Interviewer: A methionine sits in a target loop, flanked by acidic residues. It belongs to small, acid-soluble spore protein H from Bacilli, and the binder is an 89-residue minibinder.

The target sequence is MEKQRVREILEAPNLIQVDYAGIPVYIQSVAEDNGTATVFPLDEMDHEQMVEISRLTETVPEKH

The starting design is GSKSKVSKKEKKRYKKQLKKIMRSIKRLLRKLREAVKNRDEDDREIYRSFRREFRYLSRKYEKDPSDKALKKLVKLGKKIWREIKKLAQ

The two are predicted to dock like this:
Amino acid sequence: MEKQRVREILEAPNLIQVDYAGIPVYIQSVAEDNGTATVFPLDEMDHEQMVEISRLTETVPEKH
Amino acid sequence: GSKSKVSKKEKKRYKKQLKKIMRSIKRLLRKLREAVKNRDEDDREIYRSFRREFRYLSRKYEKDPSDKALKKLVKLGKKIWREIKKLAQ
């Protein structure tokens, strides 16, 4: 995922889900200098992981 | 027809996400309660304040989940977690 998109997701008024290694997570913060972000799963909000932004993919809501 | 902004599939997804968030906040509140158990009244009041906010938001959004509702609850959970970390220092 690009840094610009990570910033947009972080600033969005809505909660936007992303994927990290097949796990749905949410972006808490971004460290643009390092190209990393802190993410967490909804059911364990204290399970914070620092991950490379390049390893995040955006989850598109499925219709049908 | 209805001009619903949220499909039935999306509403079902929001309910699943809300359930996960509420479980996580309940766990965090329990951790905070234990962390303040042997502390002064000011620290215990912080816990009670978070508990009241959680009850209010849960009741308000339980029947009408949305991205905004989820985001408010996530913010609450992160505030609680930050307080737990602060007390552990």

How do they meet?

Designer: All structures and binding effects here are computed, not measured. The binder's first and third helices share that methionine, Met45. Nearby, the target offers hydrophobic Leu15, Phe40 and Leu42, and acidic Asp43, Asp46 and Glu48.

Interviewer: What do the substitutions R13Q and W81V do together?

Designer: The candidate is predicted to bind more tightly and becomes the running best. Binder Arg13 only grazes target Glu62, and glutamine makes no lasting contact. Binder Val81 still rests against target Asp46 but lacks tryptophan's hydrogen bond to Glu48. These contacts don't explain the gain.

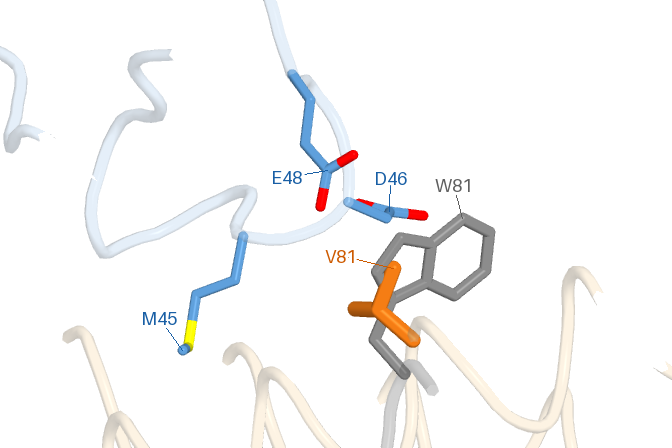
W81V near target Met45, Asp46 and Glu48, with the old side chain gray, the new one orange and target residues blue. These views use one predicted model apiece and draw its polar contacts as dashes; the text goes by what most predictions agree on, which may be fewer bonds.

Interviewer: And R23Q with K31E?

Designer: Predicted binding is essentially unchanged, so neither is kept. Binder position 23 has no stable contact either way. Position 31 trades a salt bridge with target Asp46 for a like charge beside it, suggesting that bridge matters little.

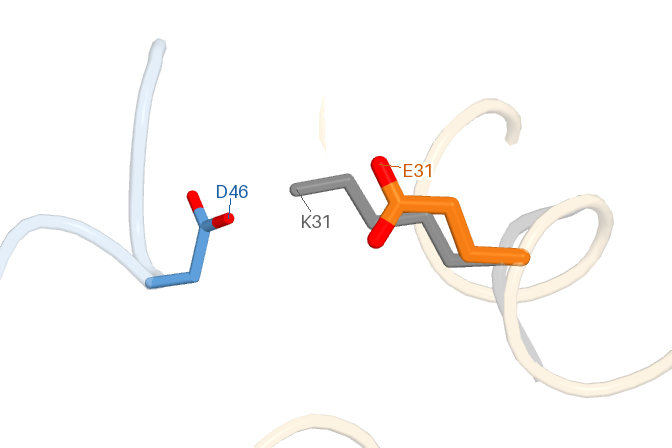
K31E beside target Asp46.

Interviewer: What about K78M?

Designer: The modelled interaction gets weaker, and the running best stands. Methionine preserves binder Lys78's packing against target Gln28, Phe40 and Met45. It cannot replace the hydrogen bonds to Gln28 and the Met45 backbone, or the salt bridge to Glu48, which probably accounts for the cost.

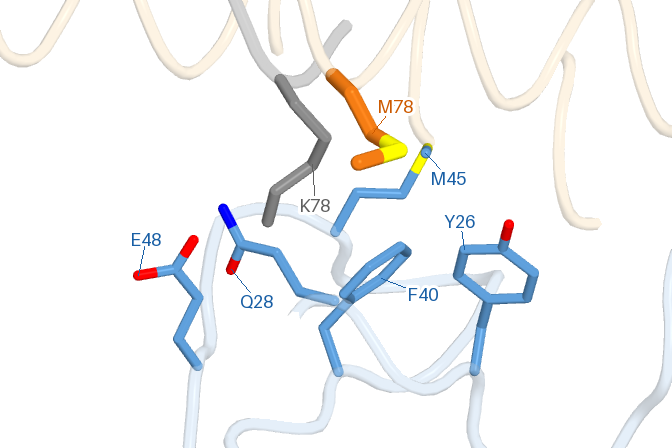
K78M among target Tyr26, Gln28, Phe40, Met45 and Glu48.

Interviewer: How does R27Y fare?

Designer: It is a large predicted loss and is dropped. Binder Arg27 hydrogen-bonds to the backbone of target Asp43, whereas the tyrosine candidate has no reliable placement on the target. A flexible, positive side chain may suit this acidic loop better than a ring.

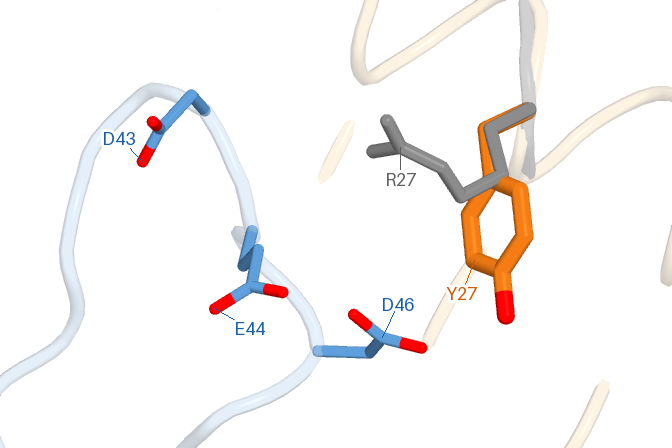
R27Y, laid onto the earlier design's pose, near target Asp43, Glu44 and Asp46.

Interviewer: What happens with D67G?

Designer: It is predicted to improve binding and is carried forward. Binder Asp67 lies against target Asn14, while glycine just brushes Pro13, Asn14 and Leu15. Binder Lys71 gains a hydrogen bond to the backbone of target Leu10, so removing the side chain may let the third helix settle better.

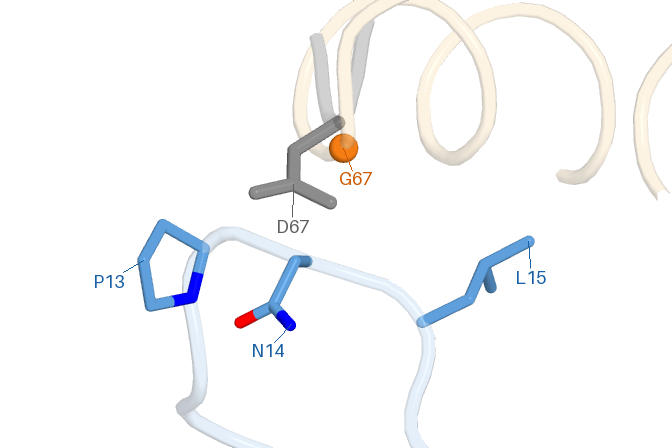
D67G next to target Pro13, Asn14 and Leu15.

Interviewer: And R23L plus L70M?

Designer: The pair is predicted to diminish binding sharply and is discarded. Binder position 23 loses a faint contact with target Asp43, while Met70 meets target Leu15 as leucine does. Binder Lys20 and Ile25 also lose their packing on target Asp43 and Met45 respectively, hinting at a loosened first helix.

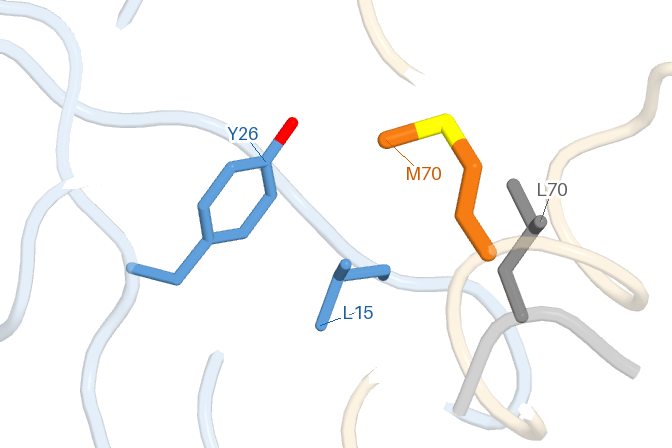
L70M near target Leu15 and Tyr26.

Interviewer: What comes of K9N with L28W?

Designer: The modelled interaction gets much weaker, so both are dropped. Binder position 9 stays out of steady contact, and Trp28 sits on target Asp46 like the leucine. Despite new contacts elsewhere, binder Gln17 and Lys20 come away from target Leu42. The bulky ring may be displacing their helix.

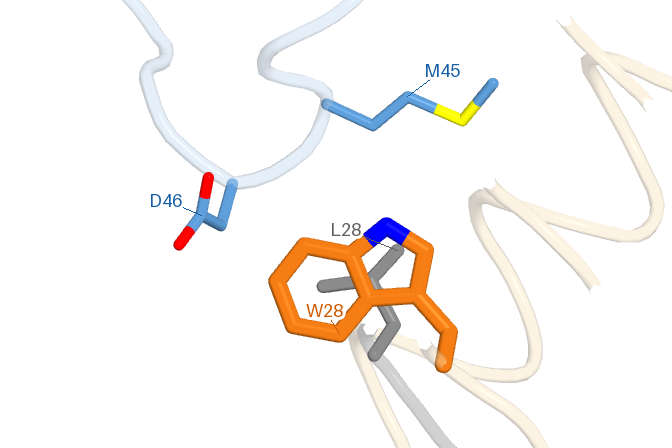
L28W beside target Met45 and Asp46.

Interviewer: And K9A with L28Y?

Designer: This candidate is predicted to bind more weakly and is not kept. Binder Ala9 makes no lasting contact. Binder Tyr28 hydrogen-bonds to target Asp46 and the Met45 backbone, but the pose shifts and the same Leu42 contacts disappear. New bonds apparently need not repay a disturbed fit.

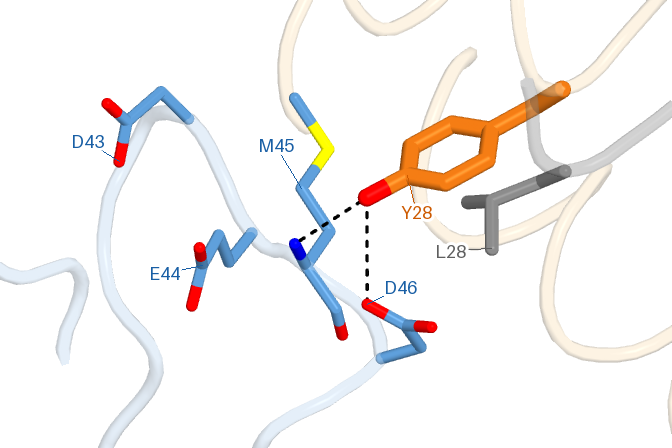
L28Y along target Asp43, Glu44, Met45 and Asp46.

Interviewer: What about S24W and I25V?

Designer: They bring a large predicted loss, with no dependable pose, and are set aside. Binder Ser24 nestles against target Asp43 and Met45, hydrogen-bonding to the latter's backbone, and binder Ile25 also touches Met45. Tryptophan plausibly cannot fit, though the shorter valine could contribute.

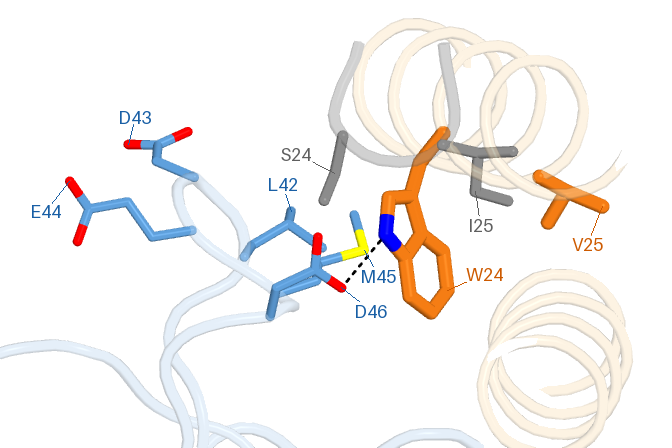
S24W and I25V facing the target loop from Leu42 to Asp46.

Interviewer: How about K31W with L70F?

Designer: They are predicted to impair binding severely, so the running best holds. Binder Trp31 gives up the salt bridge to target Asp46. Binder Phe70 reaches beyond target Leu15 to Tyr26 and Leu42, while binder Ile21 loses Leu42. The ring may crowd out existing packing.

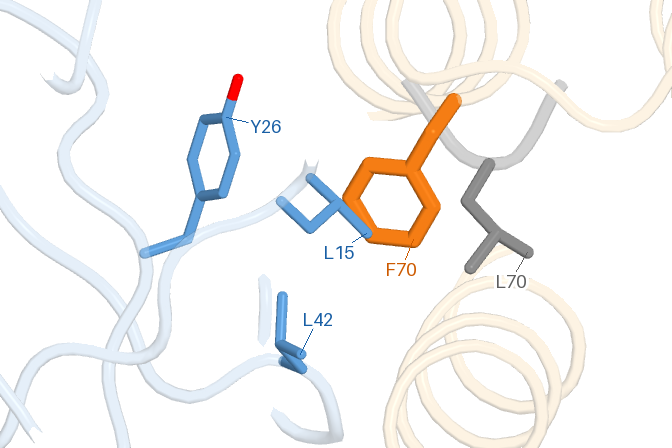
L70F among target Leu15, Tyr26 and Leu42.

Interviewer: And K68F with L70A?

Designer: That is a predicted loss, and the candidate is dropped. Binder Lys68 leans on target Pro13, which phenylalanine only skims. Binder Ala70 still touches target Leu15, presumably covering less of it. Contacts rearrange elsewhere, including the loss of binder Arg27's salt bridge to target Asp46.

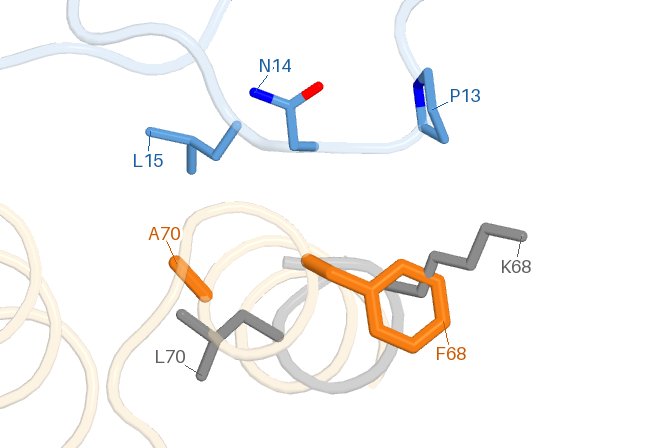
K68F and L70A near target Pro13, Asn14 and Leu15.

Interviewer: What does Q17E do?

Designer: It is predicted to diminish binding, so the binder's glutamine stays. Glutamate retains the hydrogen bond to target Tyr26 and the packing on Leu42. The contacts don't explain the loss, but a negative charge may be unwelcome beside hydrophobic residues on an acidic target.

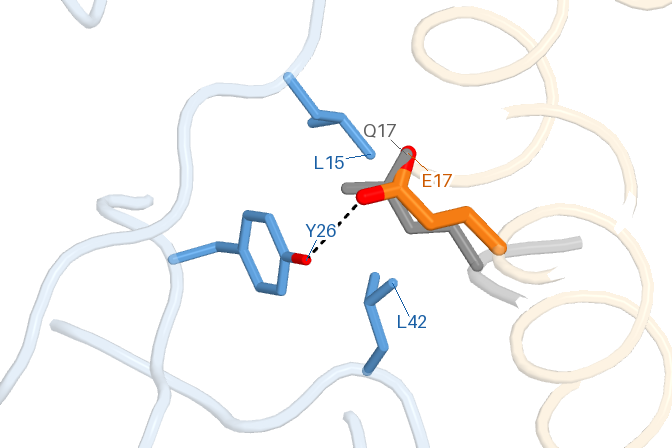
Q17E near target Leu15, Tyr26 and Leu42.

Interviewer: And I21L together with L70F?

Designer: The candidate is predicted to bind far more weakly and is discarded. Binder Ile21 spans target Leu42 and Met45, but leucine reaches only Met45. Binder Phe70 remains on target Leu15, while binder Lys20 loses target Leu42 and Asp43. Either substitution could be spoiling the fit.

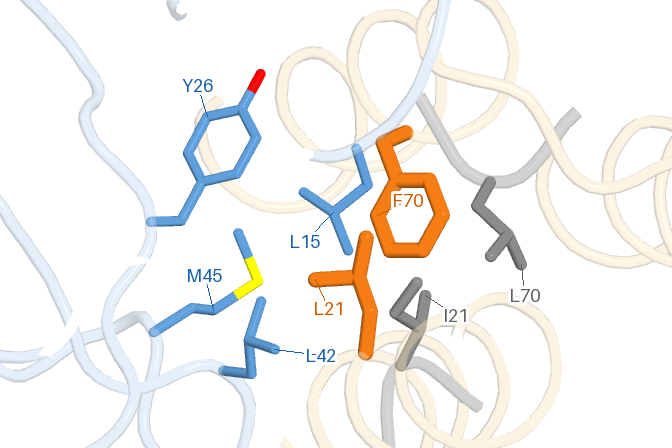
I21L and L70F with target Leu15, Tyr26, Leu42 and Met45.

Interviewer: What about K20L with K78M?

Designer: Together they are predicted to boost binding, giving a new running best. Binder Leu20 keeps lysine's contacts with target Leu42 and Asp43 and adds Pro24. Binder Met78 gives up lysine's polar bonds and lies against target Tyr26, Gln28 and Phe40. Since K78M alone is a predicted loss in an earlier background, leucine's hydrophobic packing may drive the gain, though K20L is never tested alone.

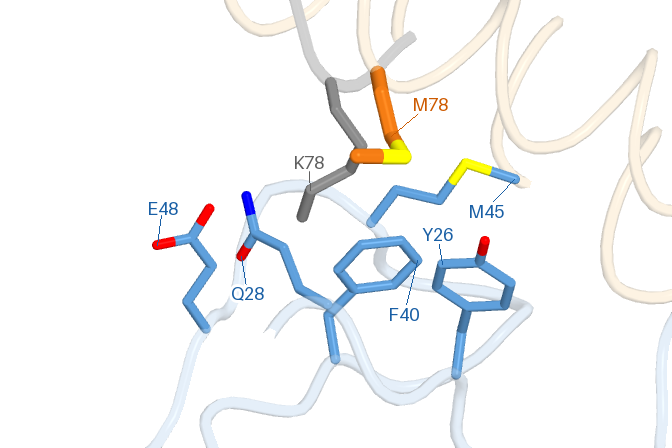
K78M with target Tyr26, Gln28, Phe40, Met45 and Glu48.

Interviewer: How do L28F and K75G fare?

Designer: The modelled interaction weakens greatly, and neither is kept. Binder Gly75 loses lysine's glancing contact with target Tyr26 and may destabilize its helix. Binder Phe28 adds packing on target Met45, but binder Ser24 loses its hydrogen bond there, and Ile25 and Val81 lose their packing. Again, a ring seems to disrupt its neighbours.

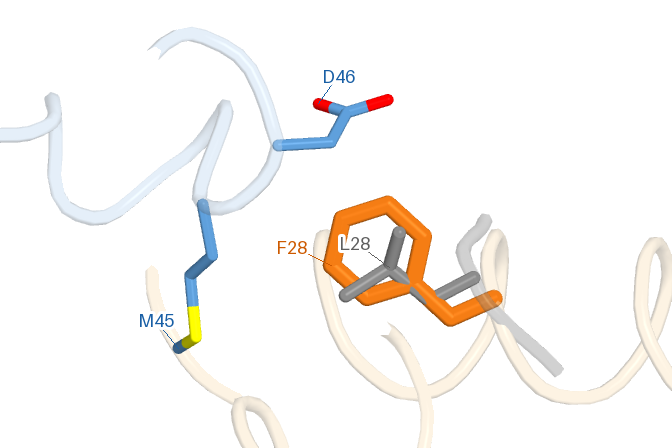
L28F against target Met45 and Asp46.

Interviewer: And Q17L with K68F?

Designer: This is a predicted gain, and both are kept. Binder Gln17 touches target Leu15 and Leu42 and hydrogen-bonds to the target's own Gln17; leucine instead packs against that glutamine and Pro24. Binder Phe68 only skims target Pro13 to Leu15, without Lys68's backbone hydrogen bond to Asn14. Hydrophobic contact near Pro24 may help, but the credit cannot be divided.

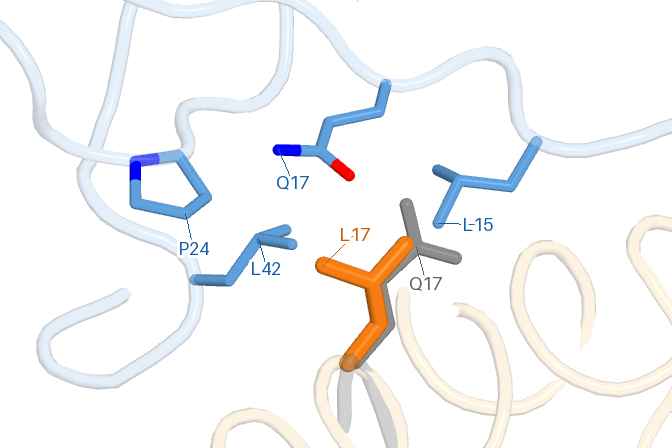
Q17L among target Leu15, Gln17, Pro24 and Leu42.

Interviewer: Which design is best overall?

Designer: That candidate, which carries R13Q, Q17L, K20L, D67G, K68F, K78M and W81V. It is predicted to bind far more tightly than the start, with a confidently modelled interface.

Its sequence is GSKSKVSKKEKKQYKKLLKLIMRSIKRLLRKLREAVKNRDEDDREIYRSFRREFRYLSRKYEKDPSGFALKKLVKLGMKIVREIKKLAQ

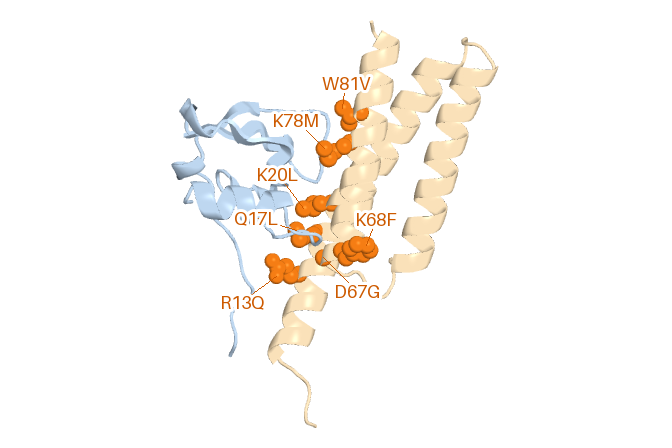
The final complex, with the target pale blue, the binder pale orange and side chains that differ from the start as orange spheres.

Interviewer: So what does this target want from a binder?

Designer: The predictions favor hydrophobic side chains of moderate size at the centre. Leucines at binder positions 17 and 20 cover target Pro24, Ile21 spans target Leu42 and Met45, and Leu70 meets target Leu15. Binder Val74 and Met78 lie on target Tyr26 and Phe40, although that methionine is favored only alongside Leu20.

Close to the target's backbone, they favor small residues: binder Ser24 by target Met45, and binder Gly67 by target Leu15. Positive side chains line the edges, with binder Arg23, Arg27 and Lys85 pairing with target Asp43, Asp46 and Glu48 respectively, and binder Lys71 bonding to the target's backbone. The charge at binder position 31 looks dispensable.

They argue against glutamate at binder position 17 and tyrosine at 27. Rings at 24 or 28 and replacements for Leu70 also look unfavorable, though each comes with a second substitution. Above all, they disfavor added bulk that makes new contacts while unseating those around target Leu42 and Met45.